# A minibinder for a putative endoribonuclease L-PSP protein

A lone histidine marks this site on the target, a putative endoribonuclease L-PSP protein. It sits on the N-terminal strand, beside a helix rich in alanine and glycine. All structures were computed rather than measured, as was every verdict on whether a mutation helped binding, hurt it or left it alone.

Target sequence: MSQAVIHNGTVYCSGALGIDPATSKFVDGGPYERTAQALRNLGAVLGAAGSGLDKAVKVTIFLSSMDHYADVNKAYAEAFTSDPKPCRTCVEVAKLPLDAEVEIELVAALV

Starting binder, 72 residues: GAEEEFLELAERLGRSKDPKEKQRLIRQMTRVGEFAERLEVEVPYDDKVRLVIVAVPDEEGDVRIVLRLIYQ

The predicted pose of the binder on its target:
Amino acid sequence: MSQAVIHNGTVYCSGALGIDPATSKFVDGGPYERTAQALRNLGAVLGAAGSGLDKAVKVTIFLSSMDHYADVNKAYAEAFTSDPKPCRTCVEVAKLPLDAEVEIELVAALV
Amino acid sequence: GAEEEFLELAERLGRSKDPKEKQRLIRQMTRVGEFAERLEVEVPYDDKVRLVIVAVPDEEGDVRIVLRLIYQ
Repeated sequence: MSQAVIHNGTVYCSGALGIDPATSKFVDGGPYERTAQALRNLGAVLGAAGSGLDKAVKVTIFLSSMDHYADVNKAYAEAFTSDPKPCRTCVEVAKLPLDAEVEIELVAALV
Repeated sequence: GAEEEFLELAERLGRSKDPKEKQRLIRQMTRVGEFAERLEVEVPYDDKVRLVIVAVPDEEGDVRIVLRLIYQ
């Protein structure tokens, strides 16, 4: 299963959940903590691709409920501090894998 | 050719302790990998993380570089 695919100077990342990759368990807390962890996971994958969160161009956020929106936005703002900010879509879905509260995928530039 | 260069870069990446050097090597591997046949390498990346990099050509020879992190 691919965590990222690089093609024509672009990095495509699989969706990340708020799971600690060392334990394969959701981190303690709620949507804020789990968003922060998902973004750390994506940052590690992007780093291994020779990129970084500061190179993100498009982010898509999937929520189990829009009730999570404020907490997710807080963690998101703490992770994306460079300009320009990536463009973003955030939607509520019927269900996420493993009953997750948040899933985040992104596309980043390699250069 | 491209396969030998890709493997040489992978060996250097596995020995590197410098994050900036790791990024340069990975970028070089992605460029070289665009001309490679199917190759898969697994290298040490961080103290508790191994990196799998696969160059995957399609039927027309268009190559995707696939990444996966393995936490130990």

In the starting model, the binder's strand 3 paired with the target's strand from Gln3 to Ile6, while the binder's helix 2 lay against the target's Ile6 and Ala48 to Ser51. Each mutant was made from, and compared with, the working design, meaning the best one so far.

## Strand 3 along the target's N-terminal strand

I65L left the modelled interaction about as strong as before. In the middle of the binder's strand 3, leucine kept isoleucine's backbone hydrogen bonding and packing with the target's Ile6, suggesting that either aliphatic shape suited this spot. Ile65 stayed.

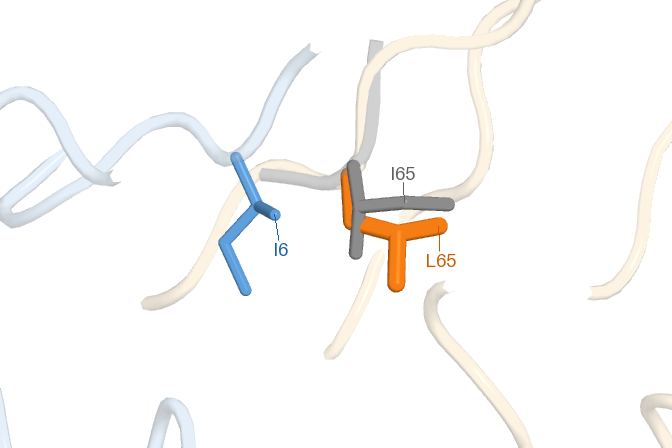
I65L beside the target's Ile6, with the old side chain in gray, the new one in orange and the target's residues in blue. Only one of the repeated predictions is pictured each time, with dashes for its possible hydrogen bonds; only those that persist from model to model count as bonds in the text.

D62L underperformed in silico. The binder's Asp62, on strand 3, had hydrogen-bonded to the target's His7 and rested against it. Leucine, whose side chain cannot form hydrogen bonds, made no consistent contact with the target.

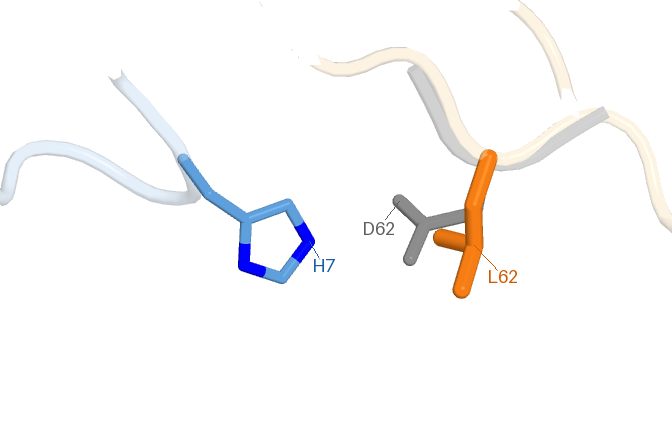
D62L with the target's His7.

L69P was predicted to bind much more weakly. The binder's Leu69, late in strand 3, had nestled against the target's Ala44, Val45 and Ala48 and made a backbone hydrogen bond to its Gln3. Proline only grazed the target's Met1 and Ser2. Losing the hydrophobic packing probably hurt, and proline also lacks the backbone NH used in strand pairing.

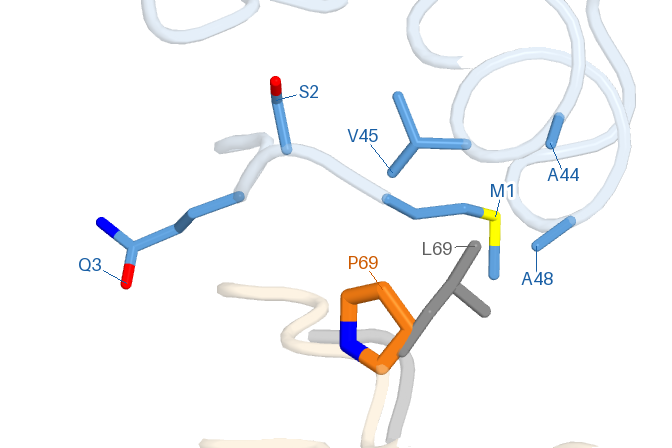
L69P with the target's Met1, Ser2, Gln3, Ala44, Val45 and Ala48.

L67E scored far below the working design. The binder's Leu67 had paired its backbone with the target's Gln3 and Ala4, and its side chain had lain among the target's Ala4, Ile6 and Ala49. The mutant could not be placed reliably, so its contacts were unknown, but a charge in such nonpolar surroundings would be expected to be costly.

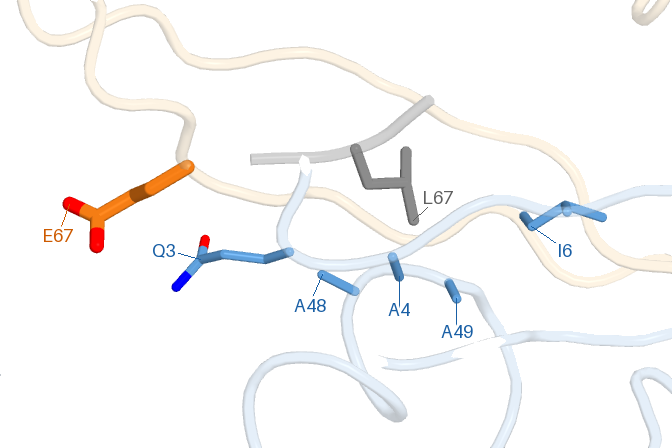
L67E laid onto the earlier design's pose, with the target's Gln3, Ala4, Ile6, Ala48 and Ala49.

R68Q was computed to be roughly neutral and was not kept. At this strand 3 position, glutamine leaned on the target's Gln3 as arginine had, so the positive charge appeared dispensable.

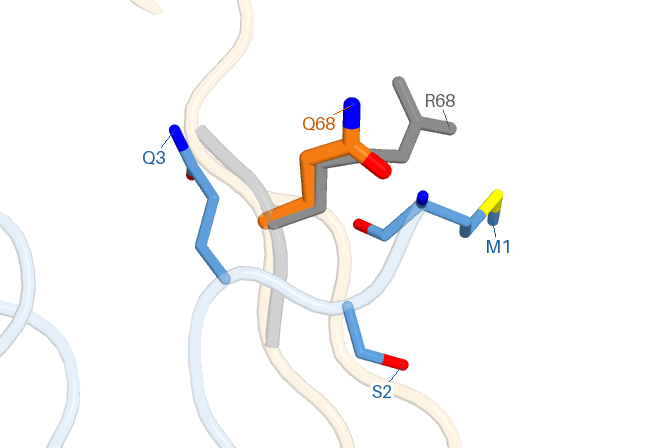
R68Q with the target's Met1, Ser2 and Gln3.

With D62E, the modelled interaction got weaker. Glutamate retained both the hydrogen bond and the packing with the target's His7, so that bond alone could not account for aspartate's advantage. Packing was lost elsewhere, against the target's Ile6, Ala48 and Gly50, perhaps because the longer side chain shifted the binder.

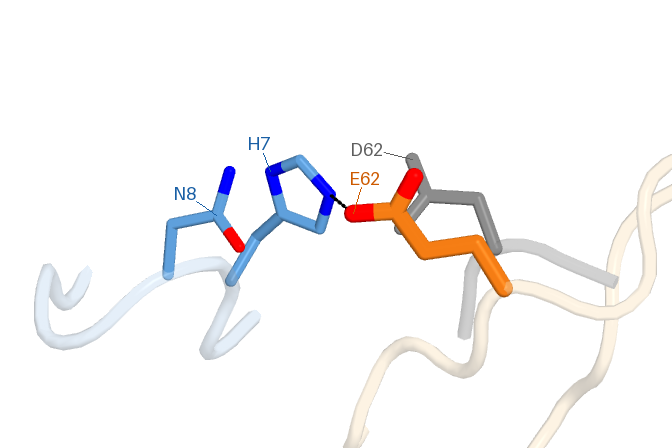
D62E with the target's His7 and Asn8.

L69T underperformed badly in silico. Of leucine's partners on the target helix, threonine reached only Val45, and its hydrogen bonding went to the target's Ser2 instead of Gln3. Neighboring binder residues picked up contacts, but these apparently could not compensate for a shorter, more polar side chain.

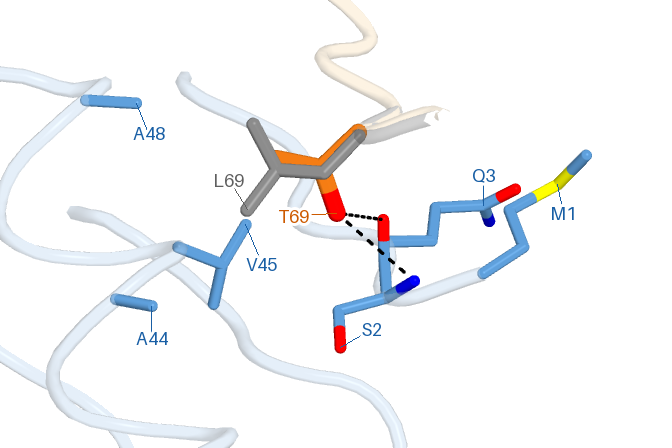
L69T with the target's Met1, Ser2, Gln3, Ala44, Val45 and Ala48.

## Strand 3 around the target's histidine

R64D outperformed the starting binder in silico and became the working design. The binder's Arg64 had lain against the target's Val5 and His7. Aspartate kept those contacts and added a hydrogen bond to His7, a natural partner for a carboxylate and a plausible source of the gain.

The binder's helix 2 also resettled. Its Pro19 and Lys22 now met the target's Gly50, and Lys22 hydrogen-bonded to the backbone of the target's Gly47. Meanwhile, the binder's Arg27 let go of Gly50, and its Ile26 left the target's Ala48.

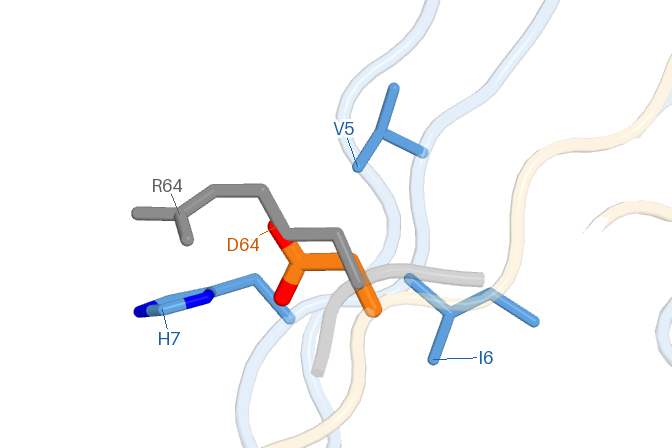
R64D with the target's Val5, Ile6 and His7.

D62E, now on the R64D background, scored level with the working design and was not adopted. Aspartate and glutamate alike merely brushed the target's Asn8. With the binder's Asp64 engaging the histidine, position 62 seemed to matter less than it had.

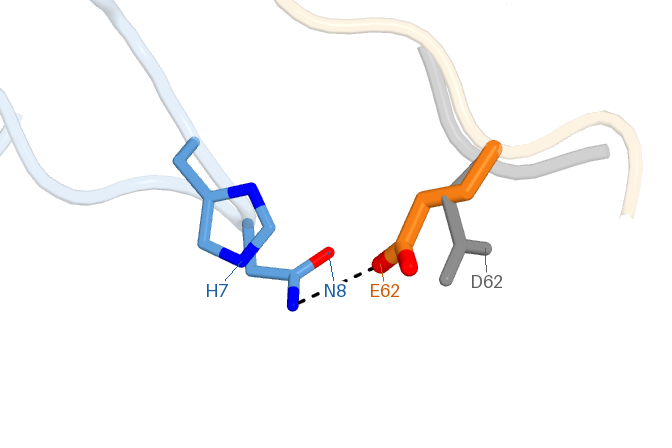
D62E with the target's His7 and Asn8.

## Helix 2 and the neighboring end of strand 3

P19L was computed to be unfavorable. Leucine touched the target's Gly50 just as proline had, but the binder's Lys22 lost its hydrogen bond to the backbone of the target's Gly47. Proline's rigid ring may have helped position this end of helix 2.

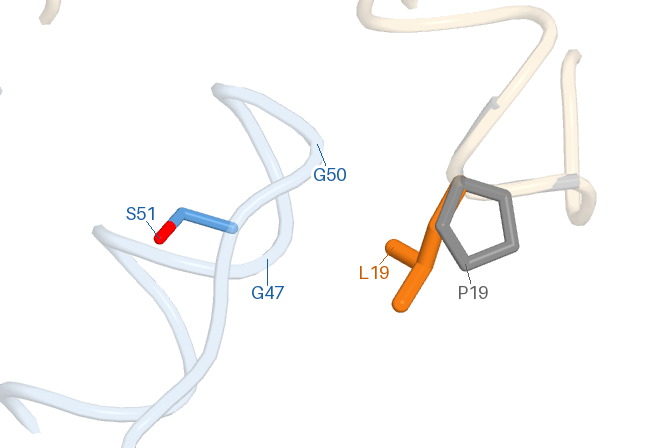
P19L with the target's Gly47, Gly50 and Ser51.

V63Y made the modelled interaction much weaker. Neither valine nor tyrosine at this strand 3 position did more than skim the target's Ile6, so direct contacts did not explain the drop. The binder's Pro19 and Lys22 lost their hold on the target, hinting that the bulky ring disturbed how helix 2 sat.

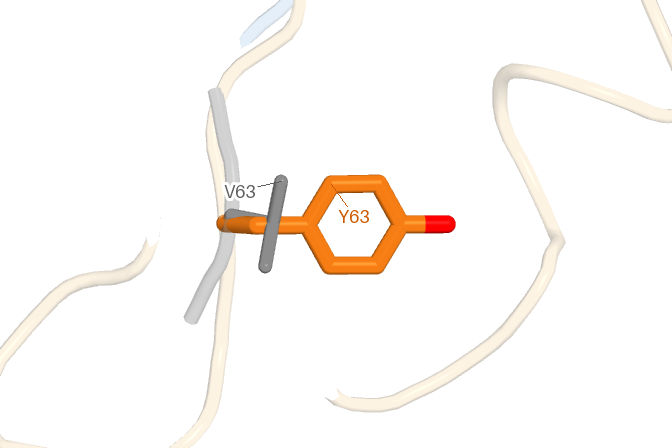
V63Y, with no target residue close enough to be drawn.

I26M was predicted to bind about as tightly as the working design. From helix 2, methionine covered the target's Ile6 and Ala49 as isoleucine had and also reached its Leu110, while the binder's Pro19 slipped off the target's Gly50. The extra reach brought no net benefit, and Ile26 stayed.

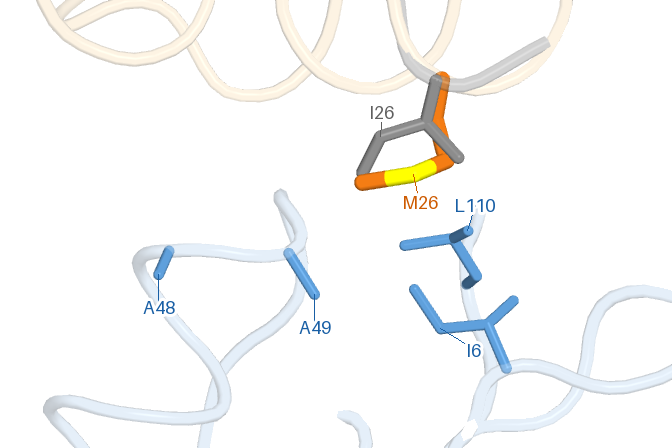
I26M with the target's Ile6, Ala48, Ala49 and Leu110.

## The length of strand 3

L69T, repeated with Asp64 in place, scored below the working design. Threonine kept the target's Val45, lost its Ala44 and paired with its Ser2 instead of bonding to Gln3. The binder's Leu67 also lost its backbone bond to that glutamine, so the shorter residue seemed to alter the local strand pairing.

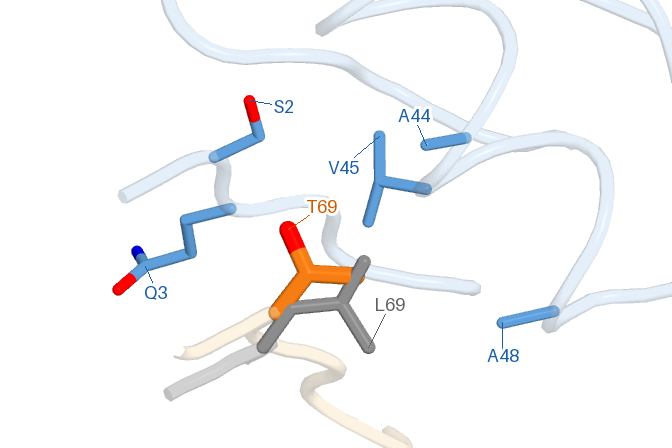
L69T with the target's Ser2, Gln3, Ala44, Val45 and Ala48.

I65G was computed to be strongly unfavorable. Glycine preserved the backbone pairing with the target's Ile6 but had no side chain to lay against it, and the binder's Pro19 and Lys22 came away from the target. Since leucine had been tolerated, the position probably needed hydrophobic bulk, though glycine's flexibility may also have loosened the strand.

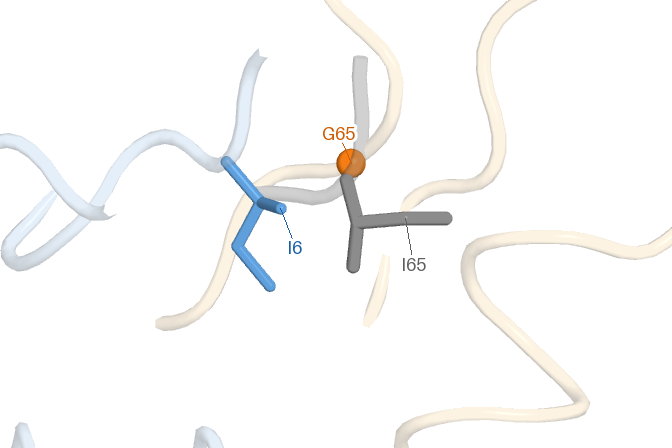
I65G with the target's Ile6.

For D62S, predicted binding was essentially unchanged, and Asp62 stayed. Aspartate had only brushed the target's Asn8, and serine came just as lightly against its His7 and Asn8. On this background the negative charge appeared unnecessary.

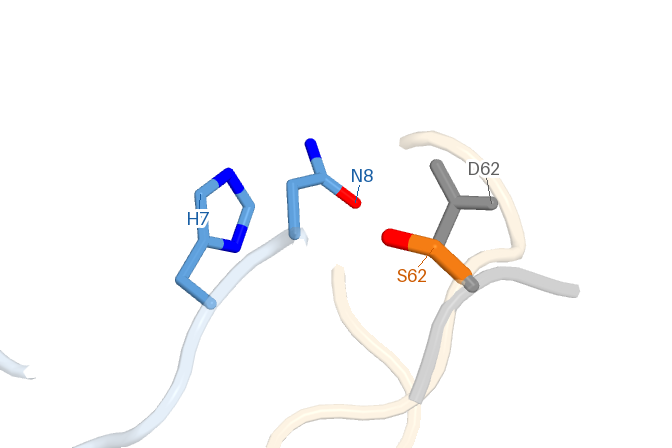
D62S with the target's His7 and Asn8.

L69V was predicted to bind far more weakly. Like threonine, valine held the target's Val45, missed its Ala44 and paired with its Ser2, while the binder's Leu67 lost its bond to the target's Gln3. Valine is nonpolar, so threonine's hydroxyl was unlikely to be the whole problem. Proline, threonine and valine all lack leucine's reach, the likelier common cause.

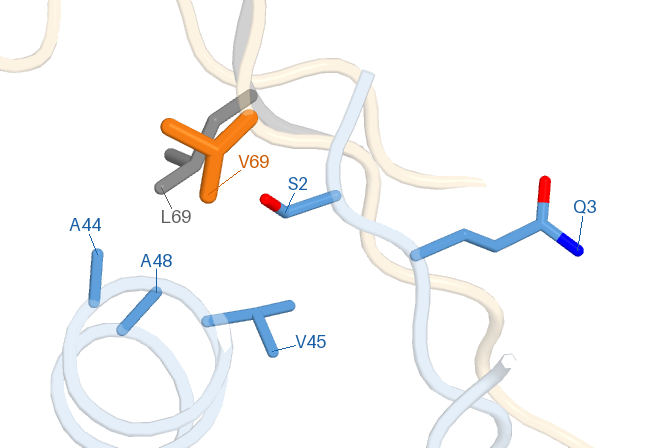
L69V with the target's Ser2, Gln3, Ala44, Val45 and Ala48.

With D64M, the mutant fell far below the working design in silico. Methionine still lay against the target's Val5 and His7 but gave up aspartate's hydrogen bond to the histidine. Helix 2 drifted back toward its starting contacts, with the binder's Pro19 and Lys22 disengaging. Arginine had lacked the same bond, supporting the inference that packing alone fell short here.

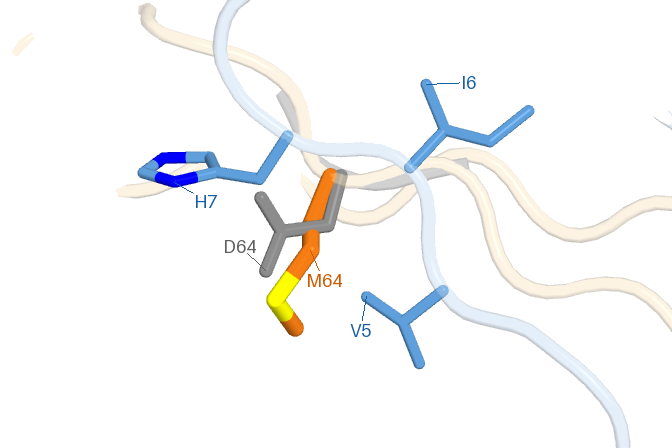
D64M with the target's Val5, Ile6 and His7.

R68N strengthened the modelled interaction and was carried forward. Asparagine kept arginine's contact with the target's Gln3 and added a hydrogen bond to its backbone, although the binder's Leu67 lost its own bond to that residue. Glutamine had brought no gain on the earlier background, so the shorter amide's geometry probably mattered more than removal of the charge.

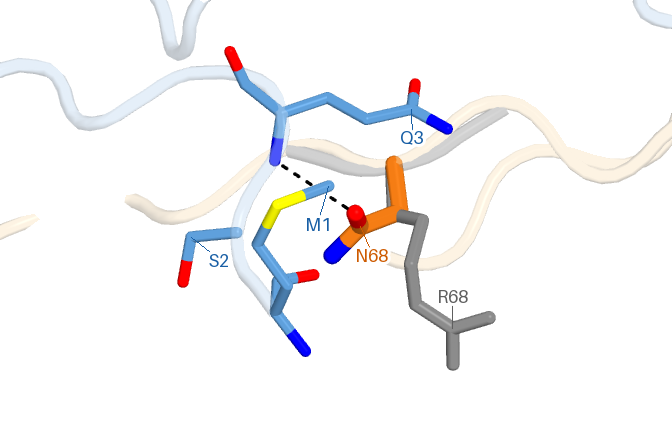
R68N with the target's Met1, Ser2 and Gln3.

## The whole interface

The best design was R64D/R68N, which was predicted to bind much more tightly than the starting binder and had a confidently modelled interface.

Final binder: GAEEEFLELAERLGRSKDPKEKQRLIRQMTRVGEFAERLEVEVPYDDKVRLVIVAVPDEEGDVDIVLNLIYQ

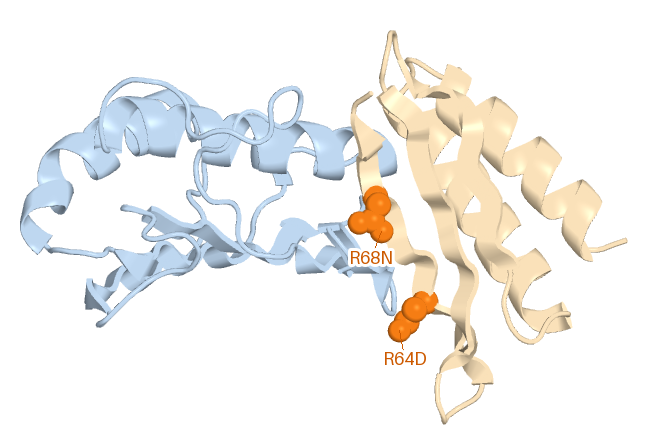
The final complex, with the target in pale blue, the binder in pale orange and the side chains that differ from the start as orange spheres.

The predictions favored a binder strand paired with the target's N-terminal strand, with alternating side-chain chemistry. On one face, hydrophobic residues carried the packing: isoleucine or leucine at binder position 65 against the target's Ile6, Leu67 against its Ala48 and Ala49, and Leu69 reaching its Ala44 and Val45. On the other face, short polar residues scored best, with the binder's Asp64 bonding to the target's His7 and its Asn68 to the backbone of the target's Gln3.

In helix 2, the models favored Pro19 at the target's Gly50, with Lys22 bonding to the backbone of the target's Gly47, and accepted isoleucine or methionine at position 26. Binder position 62 tolerated other polar residues once Asp64 was present. The changes to avoid, by these predictions, were tyrosine at binder position 63, methionine at 64, glycine at 65, a negative charge at 67, and proline or a short, beta-branched side chain at 69.